Design review of a minibinder against a SnoaL-like domain-containing protein

The target, a SnoaL-like domain-containing protein from Erythrobacteraceae: MFRSHRGSPVSEALAFVAACNSRDAHALERLLAPQFTFTDSRGGVIEGVPAMLEALRAVRAVAPDLRVEIERHSSRGDTALLSGRSLTENADLACDTQWRAVVRDGKLVEWQAYGAPSEGSLVGLLSALVDAR

The starting minibinder, 94 residues long: SDAEEELERLFERLLEIRERFMESAENGSIDDLDRVFYEFMELWWEVEDFAEENPGTDSDDDEDFREDMEAALSEFEEVFKQMFEAIEELRRSQ

In silico complex, binder last:
Amino acid sequence: MFRSHRGSPVSEALAFVAACNSRDAHALERLLAPQFTFTDSRGGVIEGVPAMLEALRAVRAVAPDLRVEIERHSSRGDTALLSGRSLTENADLACDTQWRAVVRDGKLVEWQAYGAPSEGSLVGLLSALVDAR
Amino acid sequence: SDAEEELERLFERLLEIRERFMESAENGSIDDLDRVFYEFMELWWEVEDFAEENPGTDSDDDEDFREDMEAALSEFEEVFKQMFEAIEELRRSQ
Repeated sequence: MFRSHRGSPVSEALAFVAACNSRDAHALERLLAPQFTFTDSRGGVIEGVPAMLEALRAVRAVAPDLRVEIERHSSRGDTALLSGRSLTENADLACDTQWRAVVRDGKLVEWQAYGAPSEGSLVGLLSALVDAR
Repeated sequence: SDAEEELERLFERLLEIRERFMESAENGSIDDLDRVFYEFMELWWEVEDFAEENPGTDSDDDEDFREDMEAALSEFEEVFKQMFEAIEELRRSQ
């Protein structure tokens, strides 16, 4: 097999977190599969790379200080499991502590957040801003 | 052994989580399934810690334990797949 551990599900998931934290759209374009889905902890879904890039831009209006810090990670097969914290002054959005990422052919195809019960939906807030534009 | 007793306790917790998953899935509650999955991931980290603390050796006795550990980890993975598929199916039906 020509691929090294550098292409592992964990490596790709951590790169995704870094790209989101830095709002780096070019990094996301390199990381994401065309069929990529982002699902927040309330079940809101962003489908596809164009929608995800638009959502990334909209984060500035909703929670410009939003970032994810990963504390632990593990992989099984194509899946990375991660735990950590989501951080922002917007307390309705600072609830996620665990994530599941699926990587296929070196591209991220799924990202799912999990957290304690909260009233906020990141995707819901971002979708409202995108629609208003 | 202490390690075997701890593995048994972790597995019993997995079975309890799977039971709660089945009840939540029968009720059709995505919120409840997500909560059970959250708890499953906390157990997953404990299992990973356990595996790091109890690596096998090349001895025949350690081979039996290693086989039990691999079987337990495979069962954890199977439960994970079942929970994920049920959540996805319920979301598509909503």

The site lies mainly on the target's strands, where Leu81 and Tyr114 offer nonpolar surface among the polar Ser74 and Gln98 and the charged Arg72, Arg76 and Arg100. The binder meets it with helix 2, from Phe37 to Asp49, and helix 3, from Glu77 to Arg91. Nothing here has been assayed; all structures and effects on binding are model predictions. Each mutant is made from the current lead, initially the starting design, and its substitutions are kept only if it improves on that lead.

With Glu48 to Asp in helix 2, the binder likely ranks alongside the current lead. The shorter acid gives up a hydrogen bond to target Ser74 and only grazes that residue and Arg72, which suggests the bond contributes little.

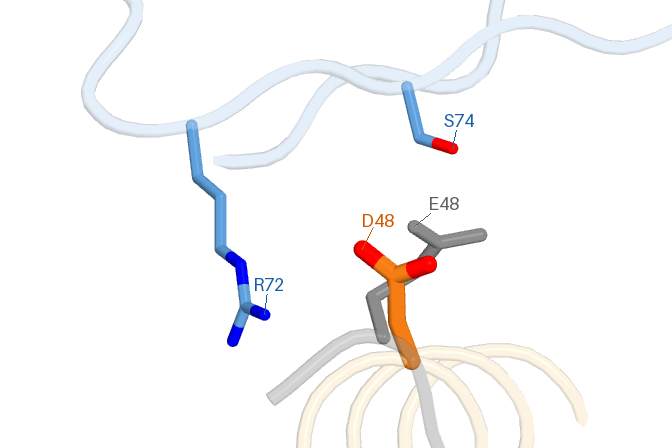
Glu48 to Asp near target Arg72 and Ser74, with the old side chain gray, the new one orange and target residues blue. Dashes in these pictures mark polar contacts in a single prediction; only those that persist from model to model count as bonds in the text.

The paired substitutions Trp44 to Leu and Trp45 to Leu are predicted to compromise affinity. These helix 2 tryptophans both lie against target Leu81, with Trp44 hydrogen bonding to target Ser74 and Trp45 to target Gln98. Leucines are smaller and cannot make those bonds, but the mutant has no reliable pose, and neither substitution can be blamed alone.

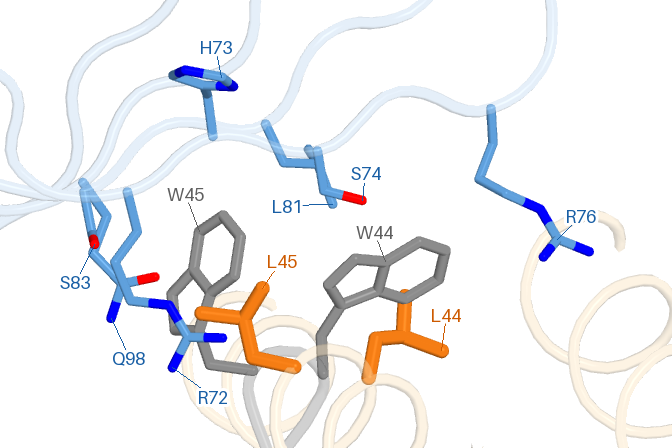
Trp44 to Leu and Trp45 to Leu, laid onto the earlier pose, near target Ser74, Leu81 and Gln98.

Changing Leu73 to Ile in helix 3 leaves the modelled hold on the target neither tighter nor looser. Either isomer only brushes target Arg76, so the different branching has little to act on.

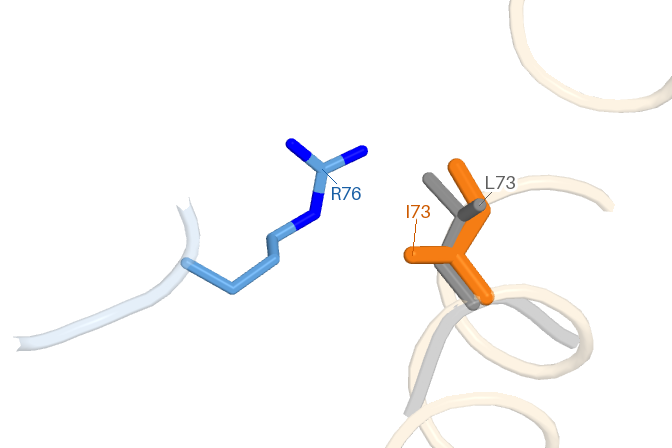
Leu73 to Ile beside target Arg76.

Under Glu48 to Lys, Phe80 to Arg and Arg91 to Asn, predicted binding is impaired. In the lead, Glu48 hydrogen bonds to target Ser74 and Arg91 to target Gln112, while Phe80 rests on target Thr79, Leu81 and Arg100. The mutant cannot be placed with confidence. Putting new positive charges near an arginine-rich surface is a plausible cause, as is losing the ring.

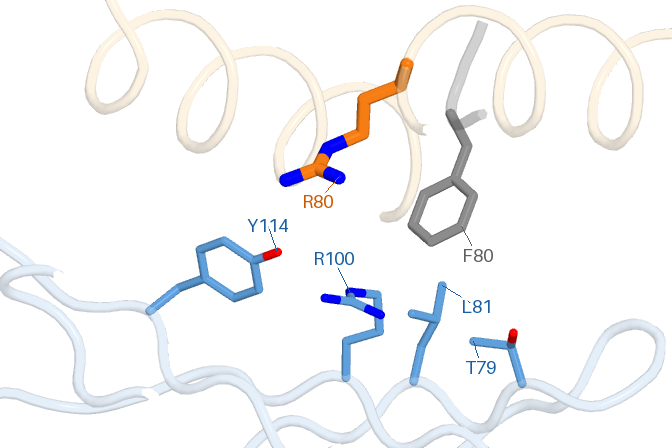
Phe80 to Arg, laid onto the earlier pose, near target Thr79, Leu81, Arg100 and Tyr114.

The affinity computed for Met41 to Asn trails that of the current lead. This helix 2 methionine nestles among target Leu81, Gln98 and Tyr114. No dependable pose emerges for the mutant, but a short polar amide probably suits that partly nonpolar patch poorly.

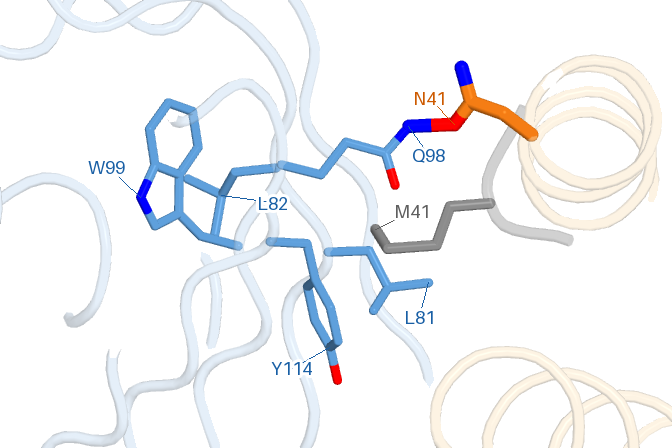
Met41 to Asn among target Leu81, Gln98 and Tyr114.

With Tyr38 to Ile, Met41 to Ala and Leu73 to Phe, the binder likely ranks level with the current lead. On helix 2, Ile38 loses the hydrogen bond to target Thr97 and keeps only Gly115, while Ala41 keeps only target Gln98. Phe73 newly reaches target Thr79 and Arg100, and binder Asp31 pairs with target Arg42. Gains may offset losses; in this combination, at least, Met41 is dispensable.

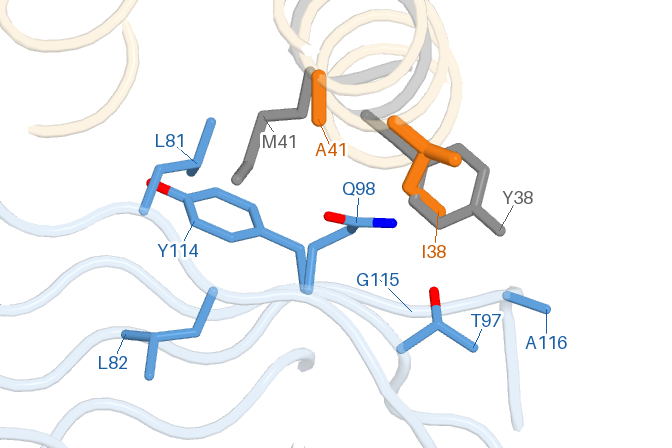
Tyr38 to Ile and Met41 to Ala near target Leu81, Thr97, Gln98, Tyr114 and Gly115.

The Trp45 to Gln substitution is expected to compromise affinity. The indole spans two target strands, Arg72 to Ser74 and Leu81 to Ser83, and hydrogen bonds to Gln98. Glutamine can also donate a hydrogen bond, so lost nonpolar contact is the likelier cost, though there is no trustworthy pose to confirm it.

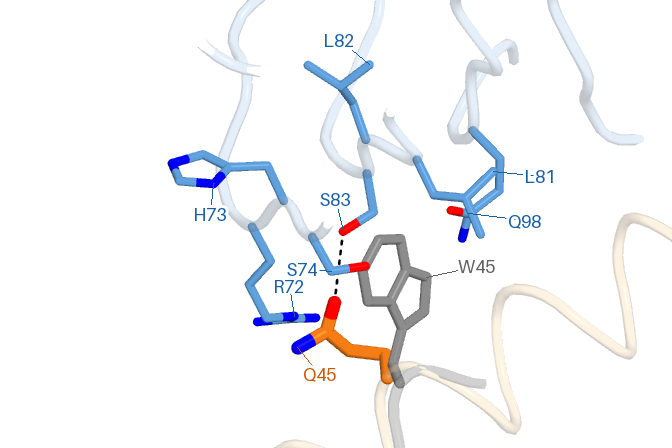
Trp45 to Gln near target Arg72, Ser74, Leu81 and Gln98.

Modelled binding under Trp44 to Glu and Trp45 to Leu is impaired. An acid replaces the ring that lay on target Arg76 and Leu81, and the binder's placement becomes uncertain. Paired with Leu45, neither a charged nor a smaller nonpolar residue at binder position 44 matches the original tryptophans.

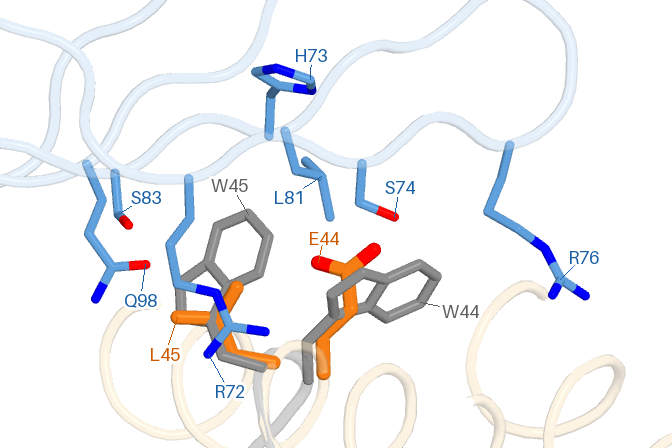
Trp44 to Glu and Trp45 to Leu, laid onto the earlier pose, near target Ser74, Arg76 and Leu81.

The predicted affinity conferred by Glu48 to Phe and Glu70 to Asp exceeds that of the current lead. Phe48 trades the hydrogen bond to target Ser74 for broad packing across Ser74, Ser75, Arg76, Thr79, Ala80 and Leu81. The pose shifts, and binder Ala51 gains a backbone hydrogen bond to target Arg76. Asp70 in helix 3 only skims that arginine, making the ring the likelier contributor, though it is not tested alone. Both substitutions are carried forward.

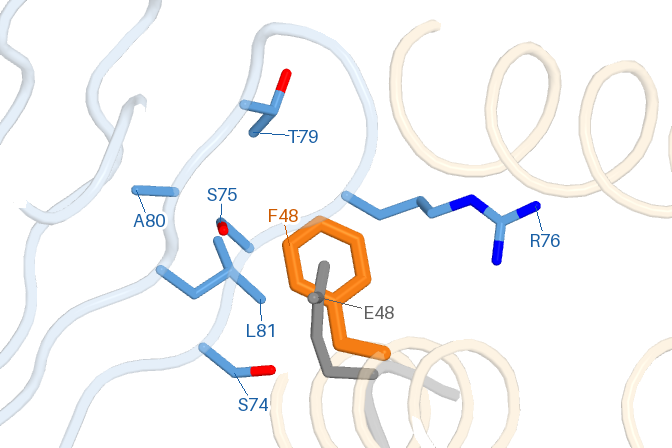
Glu48 to Phe, with the old binder laid onto the new pose, near target Ser74, Arg76, Thr79 and Leu81.

With Phe48 to Leu and Glu88 to Arg, the binder likely ranks below the current lead. Leu48 reaches only target Ser74 and Leu81, and binder Ala51 loses target Arg76. On helix 3, Glu88 lay against target Arg42 and Gly43, whereas Arg88 hardly meets the target. Reduced coverage or repulsion from target Arg42 could each contribute.

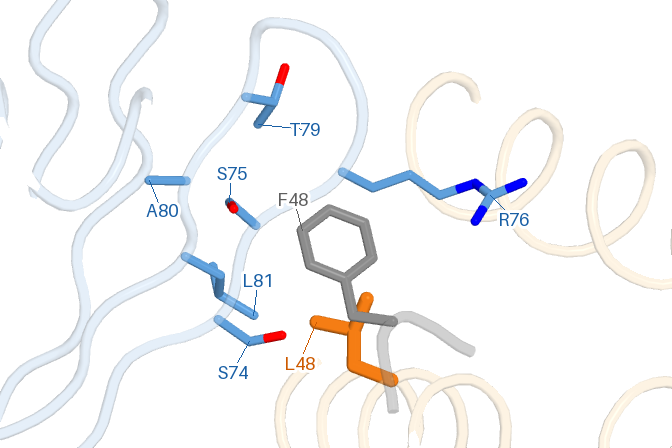
Phe48 to Leu near target Ser74, Arg76, Thr79 and Leu81.

Together, Asp34 to His, Phe48 to Asn and Phe80 to Tyr compromise computed affinity. His34 in helix 2 lets go of target Pro117, Asn48 retains only target Leu81, and Tyr80 keeps target Tyr114 but not Arg100 or Gln112. Binder Glu77 also loses its salt bridge to target Arg100. Contact thins at every substituted position, so the cost cannot be assigned to one.

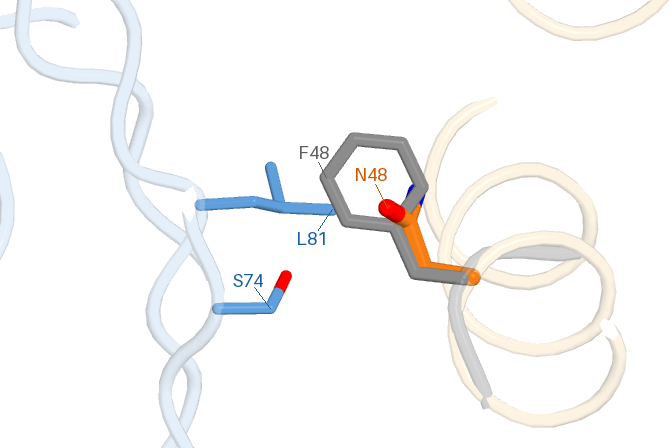
Phe48 to Asn, with the old binder laid onto the new pose, near target Ser74 and Leu81.

Changing Phe37 to Met, Tyr38 to Met and Arg91 to Leu makes the predicted hold looser. Met37 stays on target Tyr114, and Met38 moves there from target Gly115. Leu91 leaves target Pro117 and rests on target Arg42, removing a close approach of like charges. That relief is apparently outweighed, perhaps because binder Ala51 loses its hydrogen bond to target Arg76, but the contacts give no clear explanation.

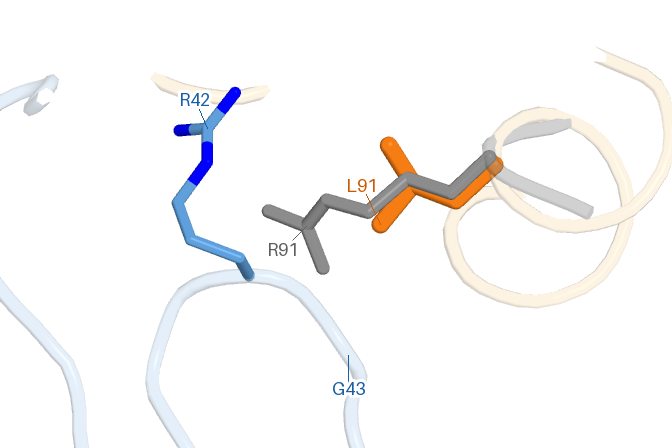
Arg91 to Leu, with the old binder laid onto the new pose, near target Arg42 and Gly43.

Under Trp45 to Leu alone, predicted binding is improved. Leucine keeps the packing against target Arg72, Ser74, Leu81 and Leu82, and binder Tyr38 gains contact with target Thr97 and a backbone hydrogen bond to Gln98, although binder Ala51 and Glu77 lose polar contacts. A smaller nonpolar side chain may let the helix settle better. The earlier Leu45 mutants lacked both Trp44 and Phe48, and either absence could explain the contrast. Leu45 is kept.

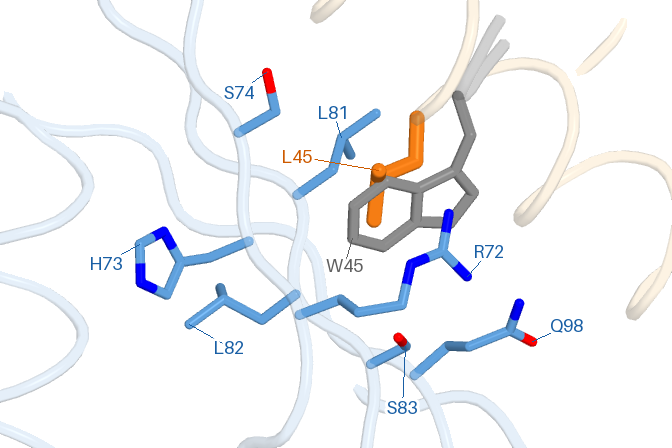
Trp45 to Leu near target Arg72, Ser74, Leu81 and Leu82.

The affinity modelled for Glu42 to Ala, Leu45 to Ala and Leu73 to Phe trails that of the current lead by a wide margin. Ala42 in helix 2 gives up a salt bridge to target Arg72 and a hydrogen bond to Gln98. Ala45 scarcely reaches target Ser74 and Leu81, while Phe73 lies on target Arg76 as leucine did. The lost polar bonds and the gap at binder position 45 are both candidate causes.

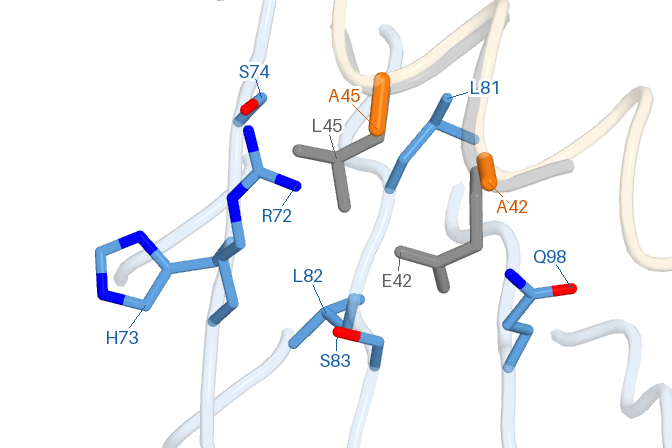
Leu45 to Ala and Glu42 to Ala near target Arg72, Ser74, Leu81 and Gln98.

With Glu42 to Ala alone, the binder likely ranks above the current lead. The bonds to target Arg72 and Gln98 again disappear, but binder Asp34 gains a salt bridge to target Arg42, and binder Arg35 and Tyr38 reach target Pro117 and Asp96, respectively. The glutamate's bonds may not have repaid the cost of shedding its water. Ala42 is kept, and the preceding large loss points to Ala45, though Phe73 is not excluded.

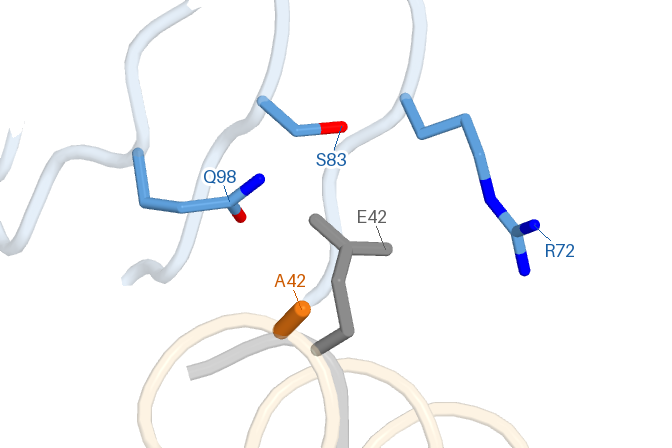
Glu42 to Ala near target Arg72, Ser83 and Gln98.

The combination of Phe37 to Met, Glu46 to Asp and Asp49 to Ile, all in helix 2, is predicted to boost affinity greatly. Asp46 forms a salt bridge with target Arg72, where Glu46 had no lasting contact. Ile49 surrenders the aspartate's bonds to target Arg72 and Ser74 and touches that strand only lightly, while Met37 remains on target Tyr114. Position 46 may be a better place for the acid, but the contacts do not account for so large a gain. All three are carried forward.

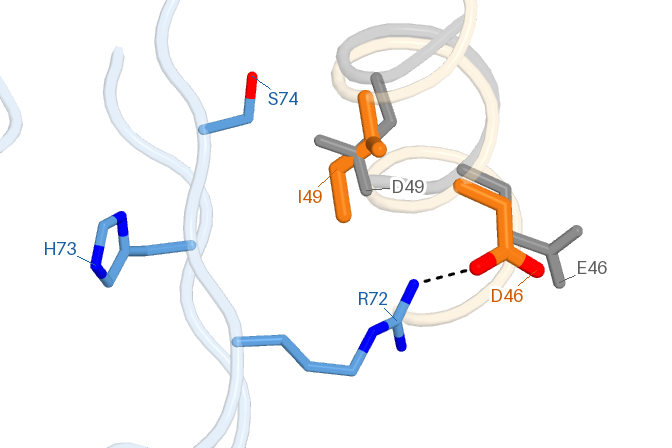
Asp49 to Ile and Glu46 to Asp near target Arg72, His73 and Ser74.

Changing Tyr38 to Asn and Phe48 to Val leaves the expected hold about the same. Asn38 loses target Asp96 and Gln98 but hydrogen bonds to Thr97 and lies against Tyr114 and Gly115. Val48 covers only target Ser74 and Ser75, while binder Glu77 gains a salt bridge to target Arg76, which may compensate. A ring at binder position 48 is thus not required in every setting.

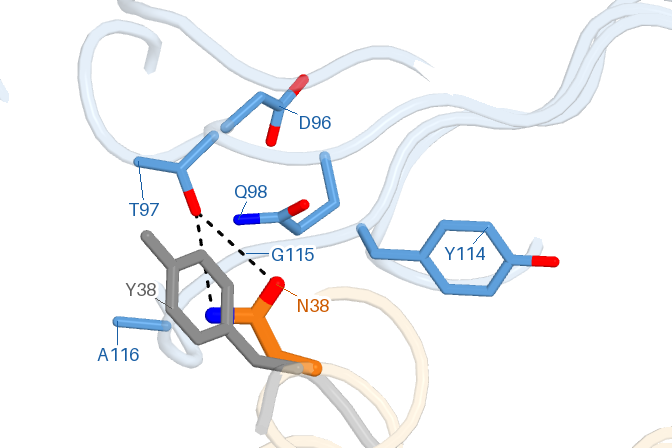
Tyr38 to Asn near target Asp96, Thr97, Gln98, Tyr114 and Gly115.

Computed binding under Asp31 to Arg and Phe80 to Tyr is preserved. Position 31 of helix 2 touches target Pro117 with either charge. Tyr80 keeps the ring's contacts with target Arg100 and Tyr114 and adds hydrogen bonds to Gln112 and Tyr114, which may merely replace bonds to water.

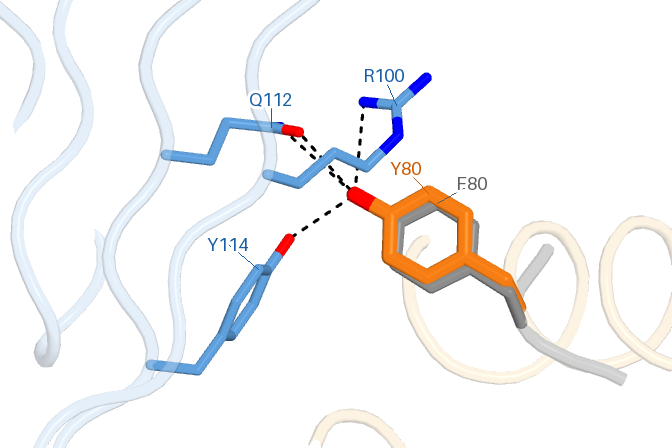
Phe80 to Tyr near target Arg100, Gln112 and Tyr114.

The predicted affinity conferred by Asp31 to Trp and Ala42 to Ser roughly equals that of the current lead. Trp31 touches target Arg42 as well as Pro117, and Ser42 sits against target Gln98 as alanine did. Extra bulk against these target loops seems to add little.

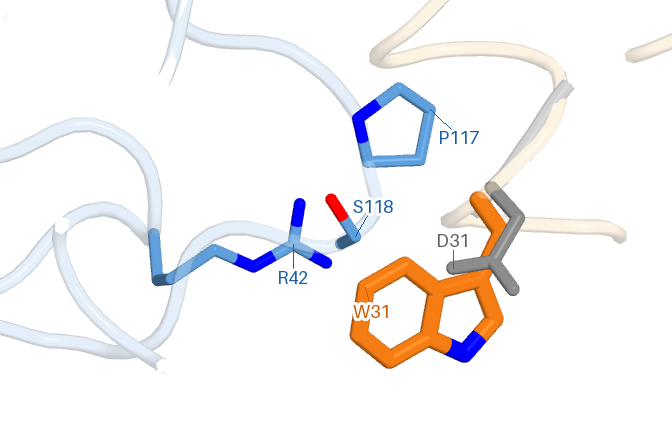
Asp31 to Trp near target Arg42, Pro117 and Ser118.

The best design overall carries Phe37 to Met, Glu42 to Ala, Trp45 to Leu, Glu46 to Asp, Glu48 to Phe, Asp49 to Ile and Glu70 to Asp. It is predicted to bind far better than the start, with a confidently modelled interface.

Its sequence: SDAEEELERLFERLLEIRERFMESAENGSIDDLDRVMYEFMALWLDVFIFAEENPGTDSDDDEDFREDMDAALSEFEEVFKQMFEAIEELRRSQ

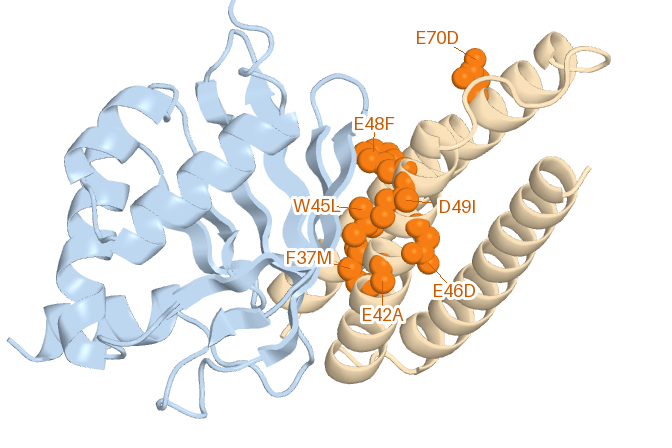
The final complex, with the target pale blue, the binder pale orange and side chains that differ from the start as orange spheres.

For this target, the predictions favor a nonpolar face on helix 2, with binder Trp44, Leu45 and Phe48 gathered around target Leu81. At position 45, leucine beats tryptophan once Phe48 is present. At 48, phenylalanine gives the broadest coverage, although valine is tolerated alongside Asn38. Binder Met37, Met41 and a ring at 80 cover target Tyr114, and Tyr38 lies along target Asp96 to Gln98. A small residue at 42 is preferred facing target Gln98. Around this core, binder Asp34, Asp46 and Asp70 pair with target Arg42, Arg72 and Arg76, respectively, though none of these bridges is tested alone.

The predictions argue against asparagine at binder position 41 and glutamine at 45. Less certainly, since the substitutions come in groups, they disfavor alanine at 45, replacing Trp44, and new positive charges at 48, 80 or 88. Position 31 accepts very different side chains, and an added hydrogen bond or salt bridge is not by itself a sign of better predicted binding.